The starting design was a 93-residue minibinder that lay with its second and third helices against a PaaI family thioesterase from Streptomycetaceae. All structures and binding effects described here were computed, with designs judged on predicted complexes rather than by experiment.

Target sequence: MPDTLTLPRGFPAPGDTTAGRRYLDELIAGIAREPSCMDRLSLPRPDTWAPGEVTAVTAFGADVLLNFGTVFGGHIAALIDHFAGLAMLTVLREGTAIVTAGLEVAYRAPLLPGPAVIEARVRALGSRHARVEVVFRQEGTVTSVGTVEQVIVRAAAADVAAHVAPAHVAPGQEGDRLTVG

Starting binder sequence: SEEEKKEKKLVKKIEKLIKTALKEGEEIEKNGGSASEFVKAIKKFRKKVEKVVKKNLKYKGALEEVFKLLRKARKKLLKILRKIMKKEKRRKK

The two are predicted to dock like this:
């Protein structure tokens, strides 16, 4: 793993968790710049956050179902990685980013069309590593549980060009959603 | 000032959207409506909020208040949804 990861323009300055939380607020409000893969993979926005926690309500339609009418397990894995990254933004310091190092899924029951609640919660947070648990509930029953292991790396603020980690773009400058602290 | 009036108007618009969404959610829960019906209401609320916020991006101070209001509102909406989902589970037993 590289010690420093080049990030897209506008990733937050070191020493502050405010930029990640501001990005989440903007994402929830529909005004954040999202990585293009979020649209391509139909990854929903979160609904709310707290320190160490992100929650979303979403519904699954035909575009992510298998022939038997259950949600594709690969899509569930993509959702797990997505929301683990979002949960980390609530605690990730400016000037750092995360890289997914491991992802495990327990598929305990079929995930069906219709609404589900997705809850991502940071379970361990060190200086270089983190672990996030992501739980899917449908009709009060846990259907899937994901665990994501992440490496925390430094981000180069001045040379941000591309983003390769599941973390996302920090808020921008005045009049733009890109910013530096 | 004129800017302060527009900022207050933005916050009041969001408060009204929140009130409407909460009322709609409570009615769905009370009347035995489905979680799918509620999620459609949440999606409608999200689109209306996005439209208002996009028109008012320059009012940074007011947007901070708006974000706080939305976080609180969405926690309340999630609580309502969980009640609806529990009732659906009992009916489908």
């Amino acid at each position: 793993m590289p010690d420093t990861l080049t990030l897209p323009r506008g990733f937050p300055a070191p020493g502050d968790t405010t930029a990640g939380r501001r990005y989440l607020d903007e994402l929830i409000a529909g005004i954040a710049r999202e990585p293009s893969c979020m649209d391509r993979l139909s990854l929903p926005r979160p609904d709310t956050w707290a320190p160490g926690e992100v929650t979303a309500v979403t519904a699954f339609g035909a575009d992510v179902l298998l022939n038997f009418g259950t949600v594709f397990g690969g899509h569930i894995a993509a959702l797990i990685d997505h929301f683990a990254g979002l949960a980390m933004l609530t605690v990730l310091r400016e000037g750092t980013a995360i890289v997914t190092a491991g992802l495990e899924v327990a598929y305990r029951a079929p995930l069906l069309p219709g609404p589900a609640v997705i809850e991502a919660r940071v379970r361990a947070l060190g200086s270089r590593h983190a672990r996030v648990e992501v739980v899917f509930r449908q009709e009060g029953t846990v259907t899937s549980v994901g665990t994501v292991e992440q490496v925390i790396v430094r981000a180069a603020a001045a040379d941000v060009a591309a983003h390769v980690a599941p973390a996302h773009v920090a808020p921008g400058q005045e009049g733009d959603r890109l910013t530096v602290g | 000032s004129e800017e302060e009036k527009k900022e207050k108007k933005l916050v009041k618009k969001i408060e009204k959207l929140i009130k409407t969404a909460l009322k709609e959610g409570e009615e769905i829960e009370k009347n035995g409506g489905s979680a799918s019906e509620f999620v459609k209401a949440i999606k409608k609320f999200r689109k209306k909020v996005e439209k208002v916020v996009k028109k008012n991006l320059k009012y940074k101070g007011a947007l901070e208040e708006v974000f706080k209001l939305l976080r609180k509102a969405r926690k309340k909406l999630l609580k309502i949804l969980r009640k609806i989902m529990k009732k659906e589970k009992r009916r489908k037993k």

The binder's third helix ran along the site. At one end, its E64, F67 and R71 met a target helix bearing R22, D25 and A29. Farther on, its R74, L78, L81 and M85 crossed the strands carrying target D47, T55, V57 and V117. The binder's second helix lay alongside, reaching from target P115 to the loop residues G30, I31 and R45. Each step below was compared with the incumbent, the best design up to that point.

## Step 1: A35M/R71K

The double mutation A35M/R71K ranked far worse than the starting design. Binder A35, in the second helix, had rested on target P115, while R71, in the third, had formed a salt bridge with target D25 and packed on W49. The variant could not be placed with confidence. Methionine may have been too bulky, or lysine a poor substitute for arginine's flat guanidinium group, but the two effects could not be separated.

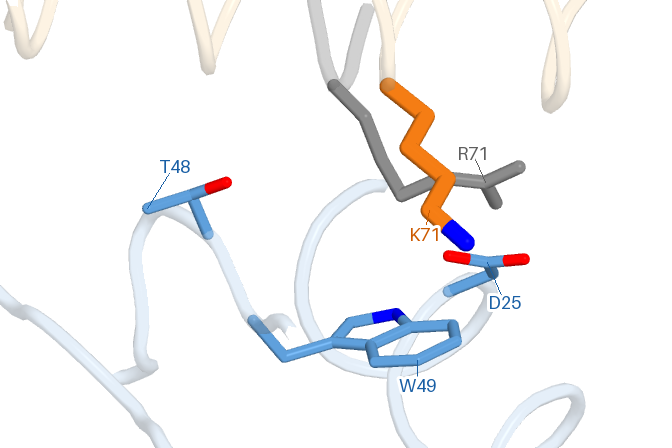
R71K near target D25, T48 and W49, with the old side chain gray, the new one orange and target residues blue. In every panel, a dashed line is a polar contact in that particular model; the text counts only contacts that most of the models share.

## Step 2: R71H/L78F

R71H/L78F was predicted to be damaging. Binder H71 still lay against target W49, but this shorter, largely neutral side chain made no salt bridge with D25. In the middle of the third helix, F78 kept leucine's contacts with target T55 and V57 and added A56. Elsewhere, binder R74 and K89 lost their hydrogen bonds to target I28 and T141. Either the missing charge or the larger ring could have unsettled the helix.

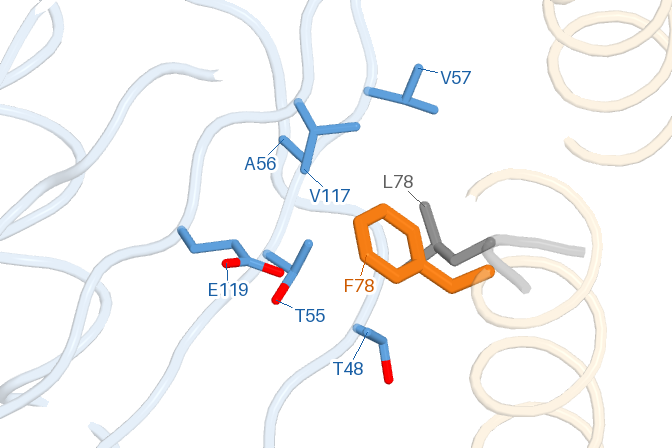
L78F beside target T48, T55, A56, V57, V117 and E119.

## Step 3: S36D/R82Q

With S36D/R82Q, the ranking stayed about the same. Binder D36 packed on target P115 as serine had, whereas the neutral Q82 gave up arginine's salt bridge with target E119 and only grazed that residue. The ion pair may therefore have contributed little, unless the aspartate offset its loss. The starting design remained the incumbent.

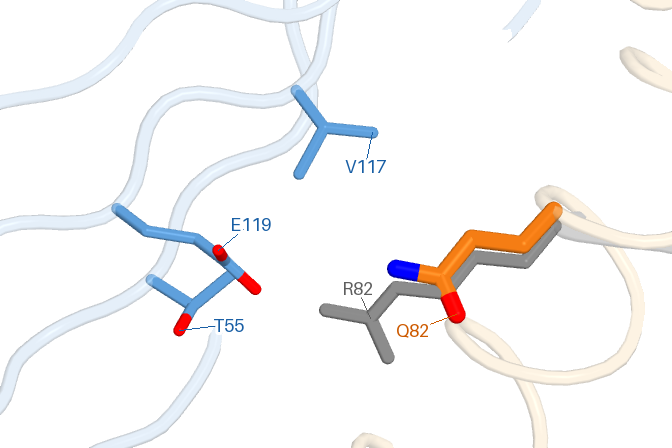
R82Q with target T55, V117 and E119.

## Step 4: L78I

L78I ranked far better and became the incumbent. Binder I78 packed on the same target residues as leucine, T55 and V57, so the identity of its partners did not explain the gain. Isoleucine has the same volume as leucine but branches closer to the backbone, and that shape may have fitted this patch of strand more snugly.

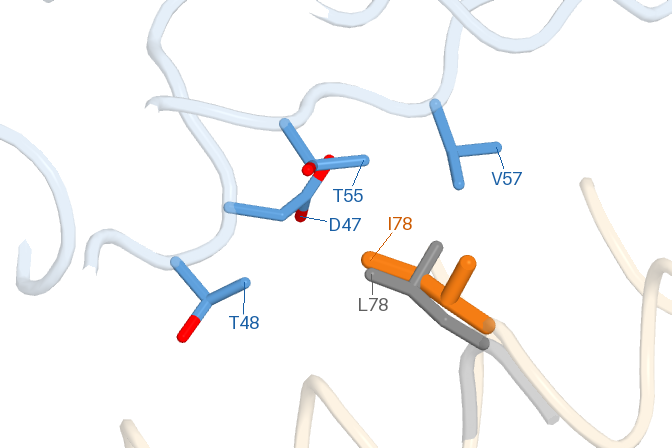
L78I among target D47, T48, T55 and V57.

## Step 5: E50A

The single mutation E50A was predicted to be highly damaging. From the second helix, binder E50 had packed on target G30 and formed a salt bridge with R45. Alanine preserved the contact with G30 but had no charge to offer the arginine. With nothing else mutated, the lost ion pair was the likeliest cause of the decline.

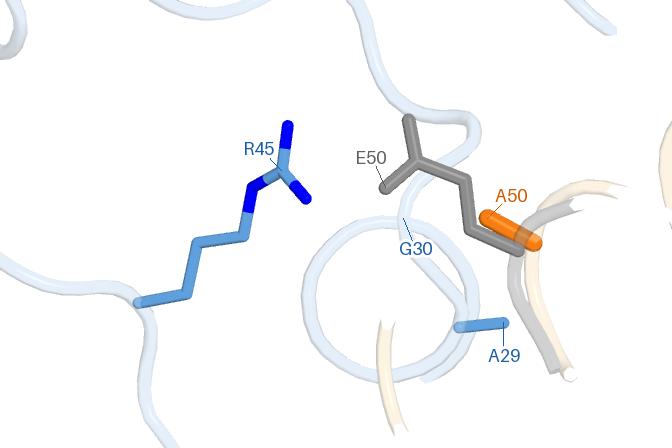
E50A near target A29, G30 and R45.

## Step 6: F67M/K75N

F67M/K75N ranked far below the incumbent. Binder F67 had covered D25, E26 and A29 on the target helix, and methionine exchanged A29 for I31. Binder N75 made a hydrogen bond to target T48, where lysine had simply packed. Nearby, binder L63 and L70 gained contacts, but E50 left target G30 and R71 lost the backbone hydrogen bond it made with T48 in the incumbent. A flexible chain may have seated less well than the rigid ring, although K75N could also have been responsible.

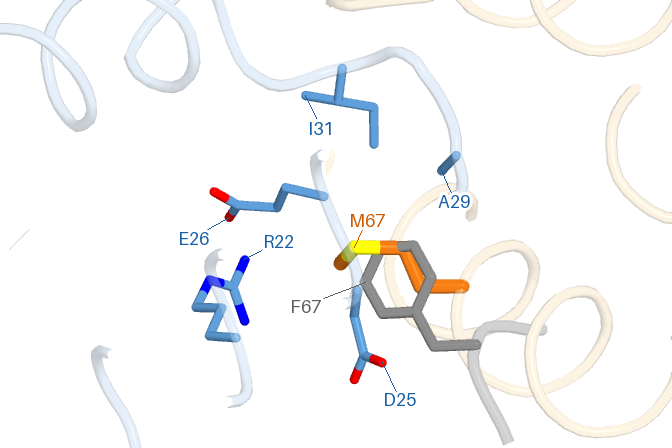
F67M against target R22, D25, E26, A29 and I31.

## Step 7: M85V

Shortening a side chain late in the third helix, M85V, ranked far worse. In the incumbent, binder M85 spanned target P115 and E139. Valine reached only E139, and binder K89 stopped packing on that same residue. Methionine's length was probably needed to bridge the strand and the adjoining loop.

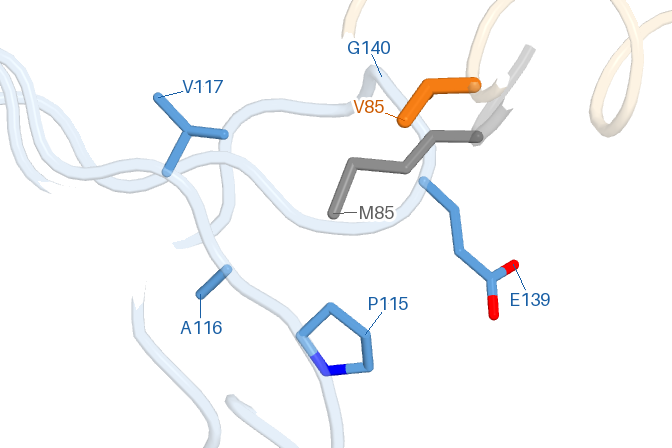
M85V with target P115, A116, V117, E139 and G140.

## Step 8: I78Y

I78Y was predicted to be severely damaging. Where binder I78 had sat on target T55 and V57, tyrosine left the complex without a reliable binding geometry. Its large ring and polar hydroxyl were probably hard to accommodate there. That reading agreed with the result for F78, though phenylalanine had been tried only alongside another mutation.

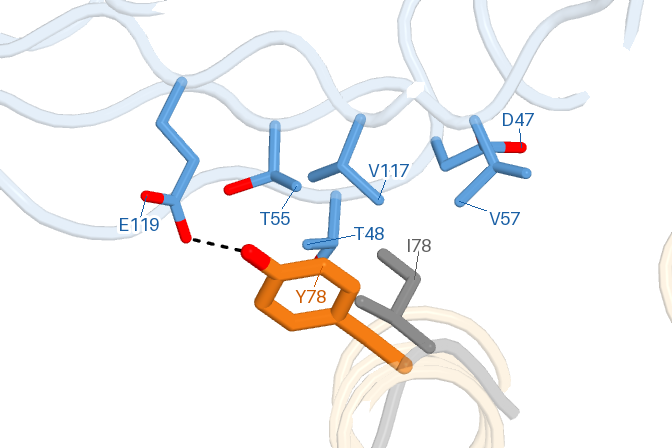
I78Y with target D47, T48, T55, V57, V117 and E119.

## Step 9: E50R/R71I

The pair E50R/R71I ranked far worse. No dependable arrangement of the complex emerged, so only the old contacts offered clues. Binder R50 would have put a positive charge where glutamate had paired with target R45. Binder I71 could not have kept arginine's salt bridge with target D25, and might also have fitted W49 poorly. Either mutation could have been enough.

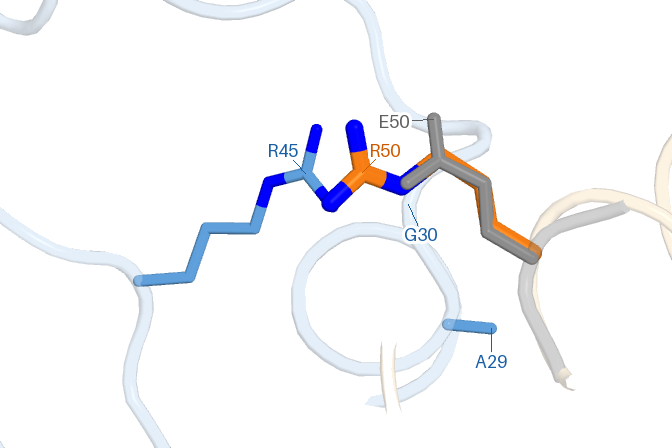
E50R, laid onto the earlier design's pose, near target A29, G30 and R45.

## Step 10: F67E

For F67E, the prediction was strongly damaging, and the binder's placement became uncertain. Binder F67 had packed on target D25, E26 and A29. Glutamate removed that broad nonpolar surface and would have brought a negative charge up to the acidic D25 and E26. Both repulsion and lost packing were plausible causes, and the latter could also account for the variant containing M67.

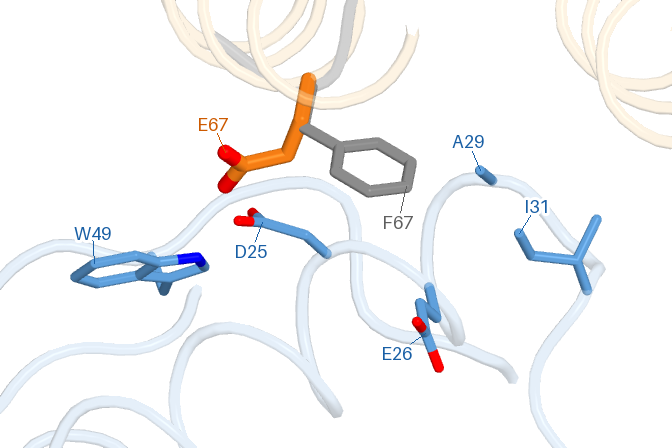
F67E, laid onto the earlier design's pose, with target D25, E26, A29, I31 and W49.

## Step 11: S36D/I78V

S36D/I78V ranked worse than the incumbent. Binder D36 packed on target P115, which serine had only brushed in that design. Binder V78 held T55 but no longer reached V57, and binder R74 lost its salt bridge with target D47. Since S36D had appeared in a tolerated pair in step 3, suspicion fell on valine, which has isoleucine's branching but is one carbon shorter. Neither mutation was tested alone.

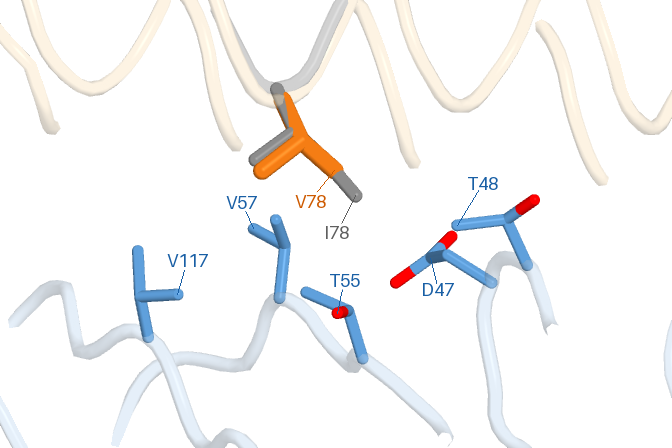
I78V among target D47, T48, T55, V57 and V117.

## Step 12: L81F

L81F, in the third helix, was predicted to be damaging. Binder L81 had packed on target V57, and phenylalanine extended that contact to P115 and V117. However, binder V39 and I78 both lost V57, with I78 now touching T48, and R71 lost its backbone hydrogen bond with T48. The ring appeared to have won its extra contacts by displacing its neighbours.

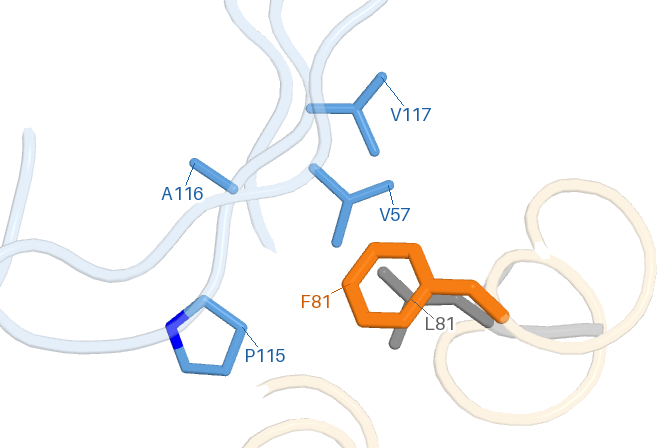
L81F against target V57, P115, A116 and V117.

## Step 13: I42V

The conservative mutation I42V ranked far worse. Binder I42, in the second helix, had made only glancing contact with target V57, and valine had no consistent contact with the target at all. Binder V39 also came away from V57, and K89 stopped packing on E139. The penalty was large for so faint a direct contact, so bulk at this position may have helped to support the surrounding packing.

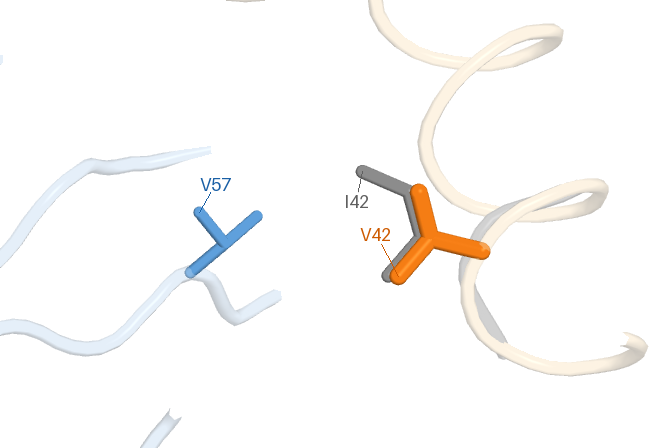
I42V near target V57.

## Step 14: S36T/I42F

S36T/I42F ranked better and replaced the incumbent, carrying L78I forward. Binder T36 skimmed target P115 much as serine had, while F42 packed on both D47 and V57. Binder L81 gained target V117, and packing on E139 passed from binder K89 to K92. The ring may have filled space that isoleucine left open, in keeping with the penalty for valine, but a contribution from S36T could not be excluded.

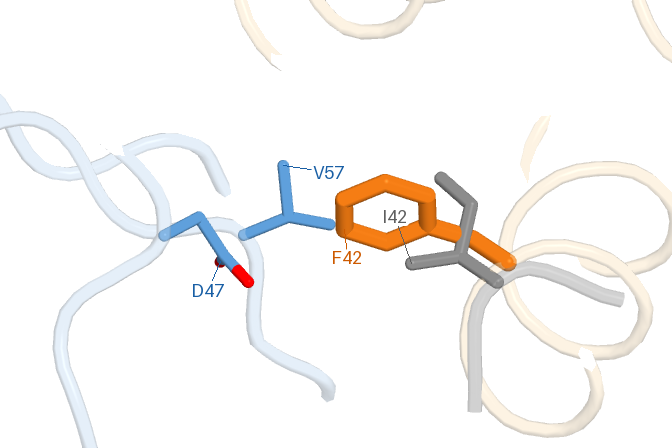
I42F beside target D47 and V57.

## Step 15: R74N

R74N was predicted to be advantageous and was retained. In the incumbent, binder R74 packed on target I28 and D47 and made a hydrogen bond to the backbone of I28, but no longer formed a salt bridge with D47. Asparagine released I28, stayed against D47 and bonded to that residue's backbone. Binder F67 gained target I31 and L70 gained A29, while L81 and K92 lost the packing acquired in step 14. The shorter side chain may have let this part of the third helix settle closer to the target.

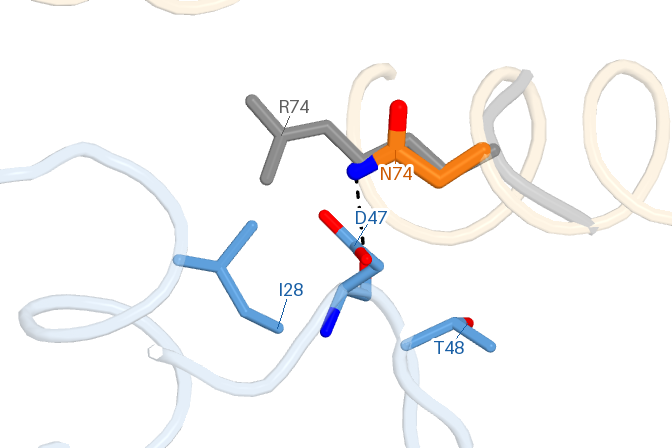
R74N with target I28, D47 and T48.

## The final design and what the target favored

The best design combined S36T/I42F/R74N/L78I. It ranked far better than the start, and its interface was predicted with confidence.

Final binder sequence: SEEEKKEKKLVKKIEKLIKTALKEGEEIEKNGGSATEFVKAFKKFRKKVEKVVKKNLKYKGALEEVFKLLRKANKKLIKILRKIMKKEKRRKK

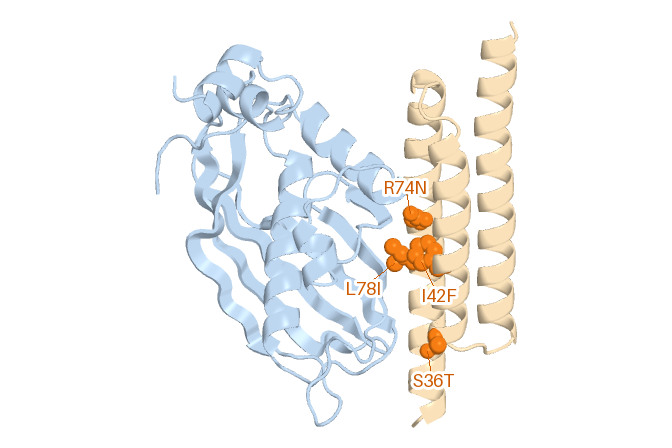
The final complex, with the target pale blue, the binder pale orange and side chains that differ from the start as orange spheres.

The predictions favored closely fitted nonpolar packing around target V57. Binder position 78 did best with isoleucine, position 81 with leucine rather than phenylalanine, and position 42 with a large side chain, phenylalanine in the best design. Nearby, position 85 preferred methionine's reach toward target P115, and position 74 a short, neutral amide able to bond with the backbone of target D47.

Toward the target helix, the predictions favored an aromatic ring at binder position 67 and an acid at 50 to pair with target R45. Arginine at 71, facing target D25 and W49, was also worth keeping, although it was only ever replaced in double mutants. The salt bridge from binder R82 to target E119 seemed less important. The changes to avoid were rings at 78 or 81, shortened side chains at 42, 85 and probably 78, an acid at 67, and loss of the negative charge at 50.